# Nanobody design against the putative mRNA interferase YoeB

Target sequence, bacterial YoeB: MMYSLEFTSSAIEDLKWLKKTDQNAYKKVQKLLLELIEHPTTGTGKPELKKYNLSGLYSRRITQKHRLVYQINGETVNVLVLSAAGHYDDK

Starting nanobody, numbered sequentially along the chain: QVQLVESGGGMVQPGGSLRLSCAASGFTFSDYFMAWVRRAPGKGPEWVSTIFDVIDMTYYADSVKGRFTISRDNAKNTLYLQMNSLKPEDTALYYCARARGIFRPNAISGLDYWGQGTQVTVSS

Structure prediction before any mutation:
């Protein structure tokens, strides 16, 4: 089953920033996003279901510095990407 | 004032090729997903392909995979569709469409502006 991807404005800015400044992170995030379309809960980057203030969100490692944070809606078959740079849960 | 203007349609024999263009204006072209959608005679809209430059992603409907190539030139605000190995089933009015930062590879519900369309007719 293939998922649709949606991006917040913040996530779009993160991706533009990675493309410009961190090519290794950018290549990794491209791979992760393709995985989200096909299998959003499994794959590389150690997908984790977050708890506490981030309950219901998933995280994947892009690099040591950056995480991909996203929300899965199985009813609408949709993934909302919230963040693609830095550590979202450090807030 | 968002404008999307398609061109490059025409009549072609089966197995032939066409290249569609879509000139975009009135928005920051590089910030948006762009898509091609087609409407065959007597049918509703069918998604063909989507491109999002920010992450260099392209997606295609199964019916066109390996035959069609979507691309864009952000410096010229232009979207393209290279159509090869055309079949009579590809006969349709082809629309250029914009999405508001939403990637939906199998649906048209996220497309907020559409062009007028350019006709592609594949017949012997």
């Amino acid at each position: 089953m293939m998922y649709s991807l949606e991006f917040t404005s913040s996530a779009i800015e993160d991706l533009k920033w990675l493309k410009k400044t961190d090519q290794n992170a950018y290549k990794k995030v491209q791979k992760l996003l393709l995985e989200l379309i096909e299998h959003p809960t499994t794959g590389t980057g150690k997908p984790e279901l977050k708890k506490y203030n981030l309950s219901g969100l998933y995280s994947r490692r892009i690099t040591q510095k950056h995480r991909l944070v996203y929300q899965i809606n199985g009813e609408t078959v949709n993934v909302l990407v919230l963040s693609a740079a830095g550590h979202y849960d450090d807030k | 004032q968002v404008q999307l203007v398609e061109s490059g349609g025409g009549m072609v024999q089966p197995g032939g090729s066409l290249r569609l263009s879509c000139a975009a204006s009135g928005f920051t072209f590089s910030d948006y997903f762009m898509a091609w959608v087609r409407r065959a005679p007597g049918k509703g809209p069918e998604w063909v392909s989507t491109i999002f430059d920010v992450i260099d992603m392209t997606y295609y409907a199964d019916s066109v995979k390996g035959r069609f190539t979507i691309s864009r030139d952000n410096a010229k605000n232009t979207l393209y569709l290279q159509m090869n190995s055309l079949k009579p089933e590809d006969t349709a009015l082809y629309y250029c469409a914009r999405a508001r930062g939403i990637f939906r590879p199998n649906a048209i519900s996220g497309l907020d502006y559409w062009g007028q369309g350019t006709q592609v007719t594949v017949s012997s």

All structures and binding effects described here are computed predictions that await testing by experiment.

## Trial 1: Arg104 to Phe

Binder Arg104, in CDR3, rests against target Ser4 and forms a salt bridge with target Glu6. With Phe in its place, the modelled interaction gets stronger, and this design becomes the baseline.

Phe104 packs against target Met2 and Ile37 and makes a backbone hydrogen bond to Ser4. Elsewhere, binder Asp56 gains a backbone hydrogen bond to target Tyr26, while binder Phe52 loses contact with target Phe7. Covering the nonpolar patch probably outweighs the lost salt bridge.

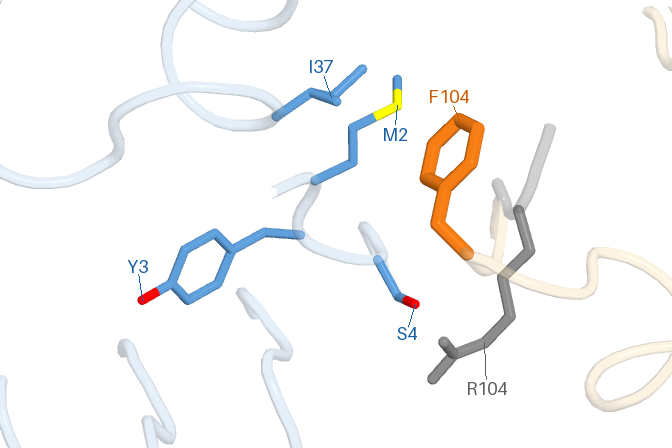
Arg104 (gray) to Phe (orange), with target Met2, Tyr3, Ser4 and Ile37 in blue. The close-ups each come from a single predicted structure, whose polar contacts are dashed; a bond that most other predictions lack is treated as absent in the text.

## Trial 2: Phe103 to Asn

In the baseline, the neighboring Phe103 lies against target strand residues Ser4 and Glu6. Changing it to Asn leaves the modelled interaction about the same, so Phe stays.

Asn103 still touches target Ser4 and adds a hydrogen bond to it, which may offset the lost Glu6 contact. Binder Asp56 loses its backbone bond to target Tyr26.

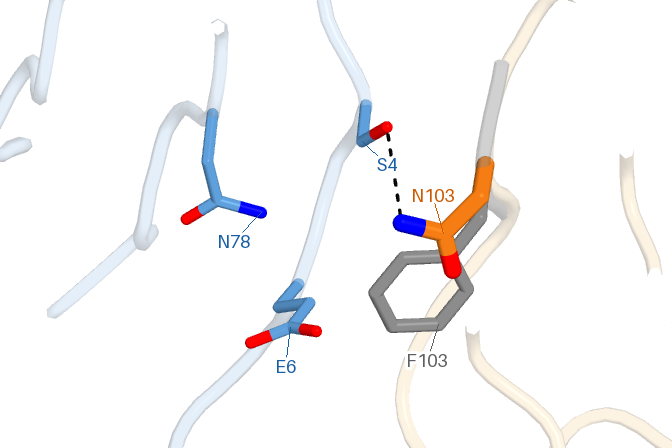
Phe103 to Asn, beside target Ser4, Glu6 and Asn78.

## Trial 3: Arg100 to Tyr

Arg100, in CDR3, only grazes target Glu6, Phe7, Ser9 and Ile12. Tyr makes little difference to predicted binding and is not adopted.

The ring meets target Ile12, binder Tyr59 gains contact with target Ile37, and binder Gly101 pairs its backbone with that of target Phe7. These additions do not explain the flat result.

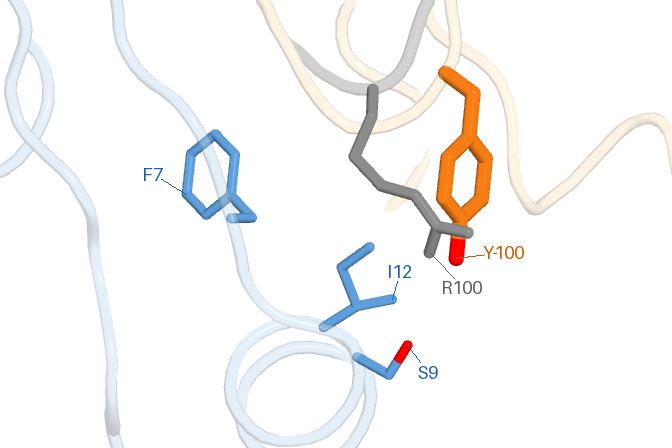
Arg100 to Tyr, near target Phe7, Ser9 and Ile12.

## Trial 4: Phe33 to Trp

In CDR1, Phe33 sits against target Phe7. The modelled interaction holds steady with Trp, and the baseline is unchanged.

Trp33 keeps the same partner, suggesting that a larger, mostly nonpolar ring can do the same job.

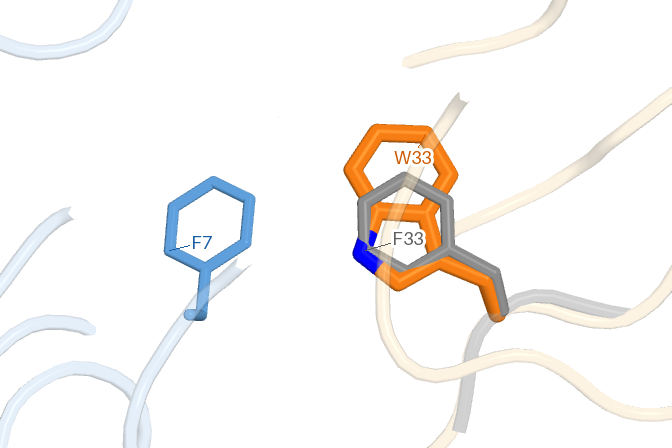
Phe33 to Trp, with target Phe7.

## Trial 5: Arg100 to Met

This mutation replaces binder Arg100, with its glancing contacts to target Glu6, Phe7, Ser9 and Ile12, by uncharged Met. Predicted binding is much as before, so Arg remains.

The Met100 backbone hydrogen-bonds to that of target Phe7, and binder Ile55 gains packing against target Gln30. Binder Asp56, however, loses its salt bridge to target Lys19 and its backbone bond to Tyr26. Gains and losses may cancel.

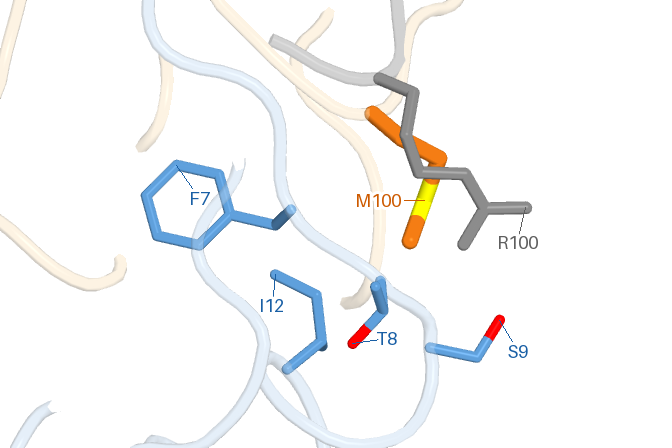
Arg100 to Met, alongside target Phe7, Thr8, Ser9 and Ile12.

## Trial 6: Phe33 to Arg

Here the binder ring that touches target Phe7 gives way to positively charged Arg. The modelled interaction gets much weaker, and Phe33 is retained.

No reliable pose emerges, so the new contacts are unknown. One plausible cost is burying a charge beside a nonpolar surface.

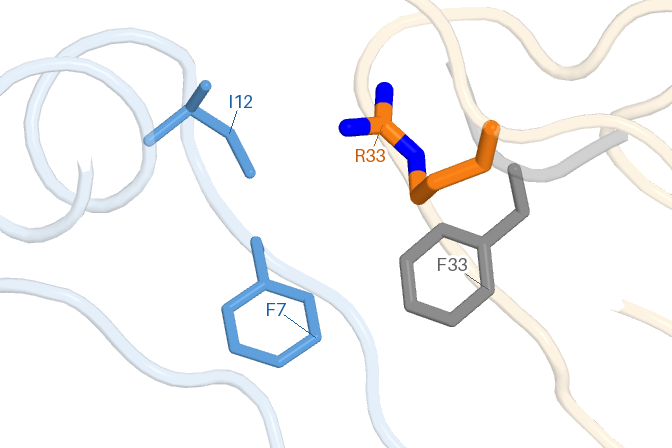
Phe33 to Arg, with target Phe7 and Ile12.

## Trial 7: Ser30 to Glu

Ser30, in CDR1, hydrogen-bonds to Lys16 on a target helix. Glu strengthens the modelled interaction and joins Phe104 in the baseline.

Glu30 forms a salt bridge with the same lysine. That charge pairing likely accounts for the gain, which comes even though binder Ile55 loses a backbone hydrogen bond to target Tyr26.

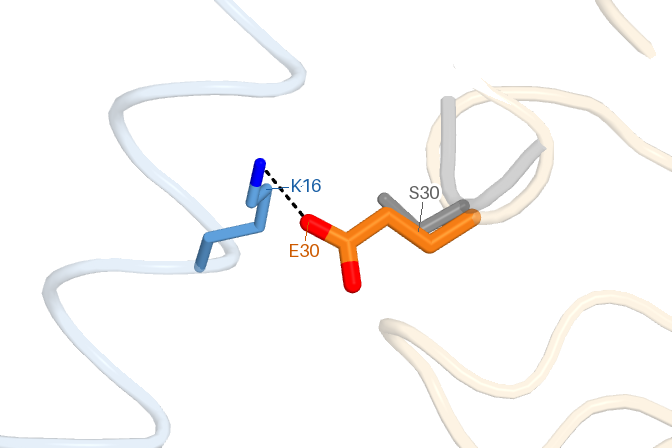
Ser30 to Glu, next to target Lys16.

## Trial 8: Asp31 to Ser

The adjacent Asp31 touches target Ile12 and also forms a salt bridge with Lys16. With Ser, the modelled interaction is essentially unchanged, and Asp is kept.

Ser31 hydrogen-bonds to target Lys16, while binder Glu30 gains packing against that lysine. With Glu30 present, the second negative charge may be dispensable.

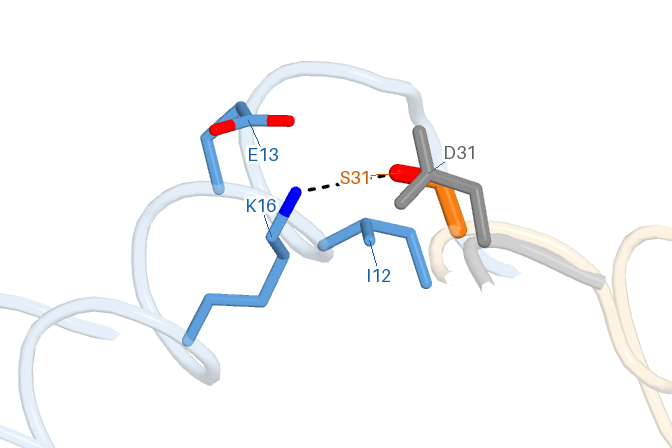
Asp31 to Ser, near target Ile12, Glu13 and Lys16.

## Trial 9: Phe103 to Lys

Binder Phe103, lying over target Ser4 and Glu6, becomes Lys. The modelled interaction gets weaker, so the mutation is dropped.

Lys103 keeps only the Ser4 contact and forms no salt bridge with target Glu6. Like Asn, it gives up the ring's packing, but it adds no hydrogen bond in return, which may explain the difference.

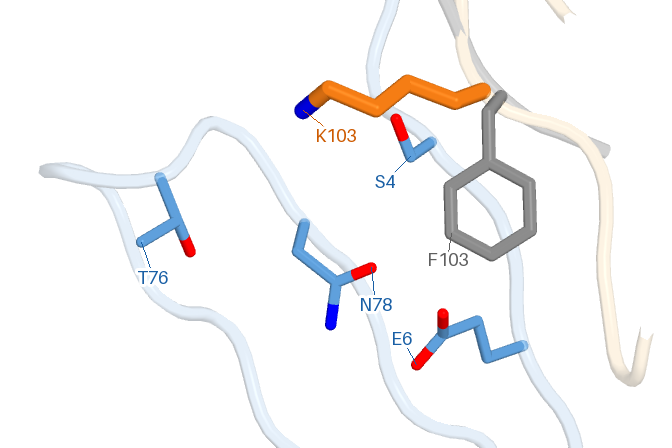
Phe103 to Lys, with target Ser4, Glu6, Thr76 and Asn78.

## Trial 10: Phe33 to Met

Flexible, nonpolar Met replaces binder Phe33 opposite target Phe7. This weakens the modelled interaction, and the baseline stands.

Met33 still touches Phe7, as binder Phe52 now does. Binder Arg100 loses hydrogen bonds that it makes in the current baseline, to the target's Phe7 backbone and Ser9. A rigid ring may support this region better than a flexible chain.

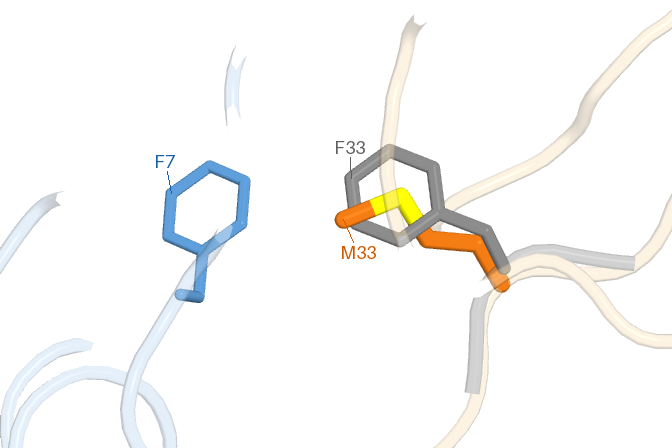
Phe33 to Met, beside target Phe7.

## Trial 11: Phe33 to Tyr

Tyr adds a hydroxyl to the binder ring resting on target Phe7. The modelled interaction becomes far weaker, and Phe33 stays.

Tyr33 has no stable target contact. Binder Arg100 loses the same bonds as with Met33, and binder Phe104 loses its backbone bond to target Ser4, although binder Phe52 and Val54 gain contacts with target Phe7 and Ile12, respectively. Since Trp is tolerated, the likely problem is a polar group at the ring's tip rather than bulk alone.

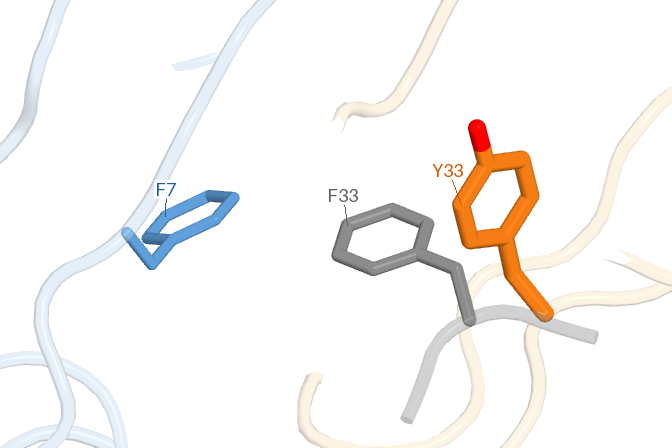
Phe33 to Tyr, with target Phe7.

## Trial 12: Val54 to Ile

Val54, in CDR2, nestles against target Leu15 and Lys16 and makes a backbone hydrogen bond to Tyr26. Ile leaves predicted binding roughly level and is not carried forward.

Ile54 preserves these contacts. Binder Ile55 gains packing against target Gln30, while binder Asp56 loses its salt bridge to target Lys19. The extra carbon seems to fit without net benefit.

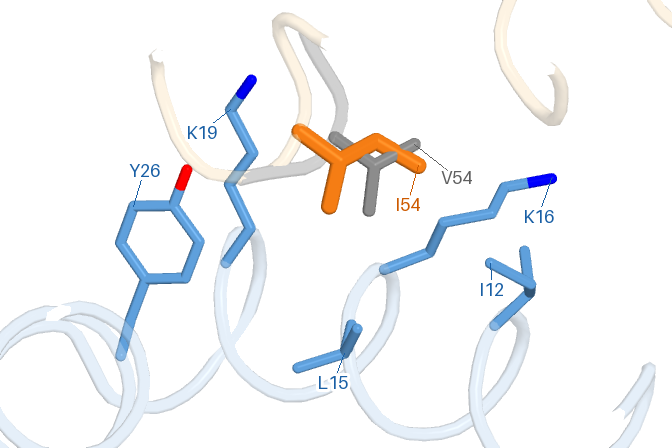
Val54 to Ile, among target Ile12, Leu15, Lys16, Lys19 and Tyr26.

## Trial 13: Ile55 to Tyr

Ile55, also in CDR2, contacts target helix residues Leu15 and Leu33 and makes a backbone hydrogen bond to Gln30. With Tyr, the modelled interaction weakens sharply, so the baseline keeps Ile.

The pose is too uncertain to assign contacts. A long ring with a polar tip may not fit between the target leucines.

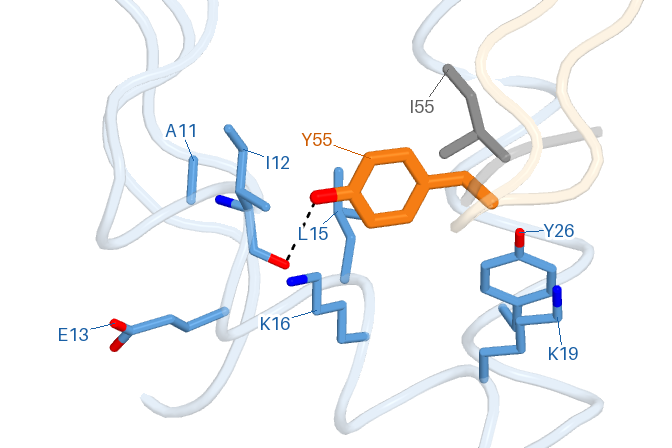
Ile55 to Tyr, with target residues including Ile12, Leu15, Lys19 and Tyr26.

## Trial 14: Ile55 to Leu

Binder Ile55, against target Leu15 and Leu33, is exchanged for its isomer Leu. The modelled interaction gets stronger, and Leu55 enters the baseline.

Leu55 keeps both leucine contacts and the backbone bond to target Gln30, and also reaches target Phe7. Branching farther from the backbone probably fills this hydrophobic space better.

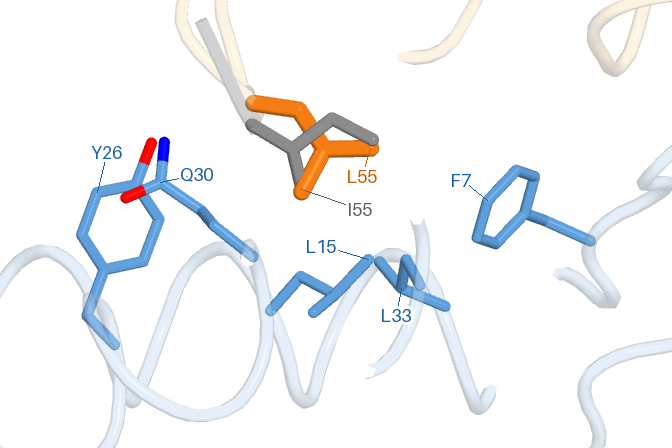
Ile55 to Leu, among target Phe7, Leu15, Tyr26, Gln30 and Leu33.

## Trial 15: Glu30 to Ser

Binder Glu30, salt-bridged to target Lys16, returns to Ser. The result is a weaker modelled interaction, so Glu is retained.

Ser30 offers the lysine only a hydrogen bond. This mirrors trial 7 and suggests that the charge still matters with Leu55 present.

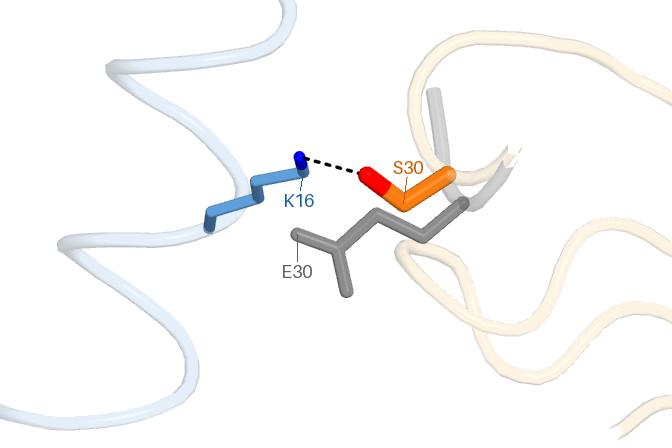
Glu30 to Ser, next to target Lys16.

## Trial 16: Asp56 to Tyr

Asp56, in CDR2, forms a salt bridge with target Lys19 and a hydrogen bond with Tyr26. Tyr makes the modelled interaction much weaker and is set aside.

Tyr56 lies against both residues without either polar bond, and binder Arg100 loses a hydrogen bond to the target's Phe7 backbone. Trials 5 and 12 lose the salt bridge at no clear cost, so the ring's bulk or the combined losses probably contribute.

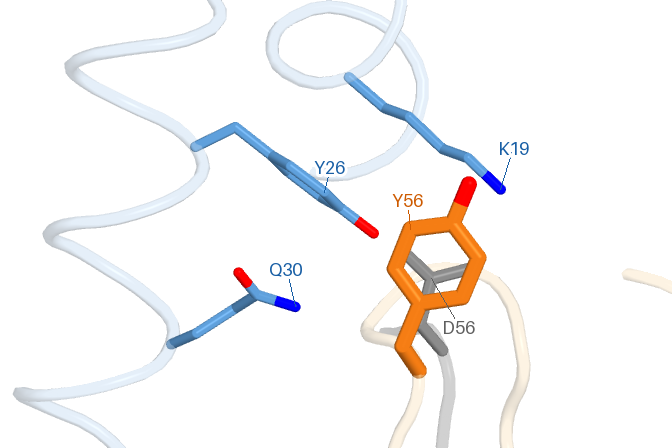
Asp56 to Tyr, near target Lys19, Tyr26 and Gln30.

## Arg104 to Phe, Ser30 to Glu and Ile55 to Leu together

The best design is the baseline from trial 14, carrying these three mutations. Its modelled interaction is much stronger than that of the starting nanobody, and its interface is predicted with confidence.

Final sequence: QVQLVESGGGMVQPGGSLRLSCAASGFTFEDYFMAWVRRAPGKGPEWVSTIFDVLDMTYYADSVKGRFTISRDNAKNTLYLQMNSLKPEDTALYYCARARGIFFPNAISGLDYWGQGTQVTVSS

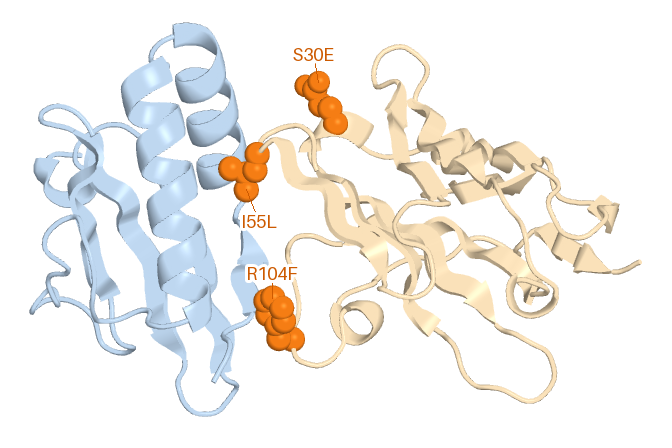
The whole final complex, with the target pale blue, the binder pale orange and the side chains of binder Glu30, Leu55 and Phe104 as orange spheres.

## What YoeB wants from a binder

The predictions favor well-fitted nonpolar side chains around target Phe7, Leu15 and Leu33: Phe or Trp at binder position 33, Val or Ile at 54, and Leu at 55. At position 104, they prefer Phe covering target Met2 and Ile37 to Arg paired with Glu6.

They also favor acidic partners for the target's helical lysines, with binder Glu30 facing Lys16 and Asp56 facing Lys19. Along the target strand, binder Arg100 and Ile102 pair backbone to backbone with Phe7 and Leu5. There is some freedom in the binder: position 100 accepts Tyr or Met, 103 accepts Asn, and 31 accepts Ser beside Glu30, all without predicted gain.

The predictions argue most strongly against Arg or Tyr at binder position 33 and Tyr at 55 or 56. They also disfavor Met at 33, Lys at 103 and a return to Ser at 30.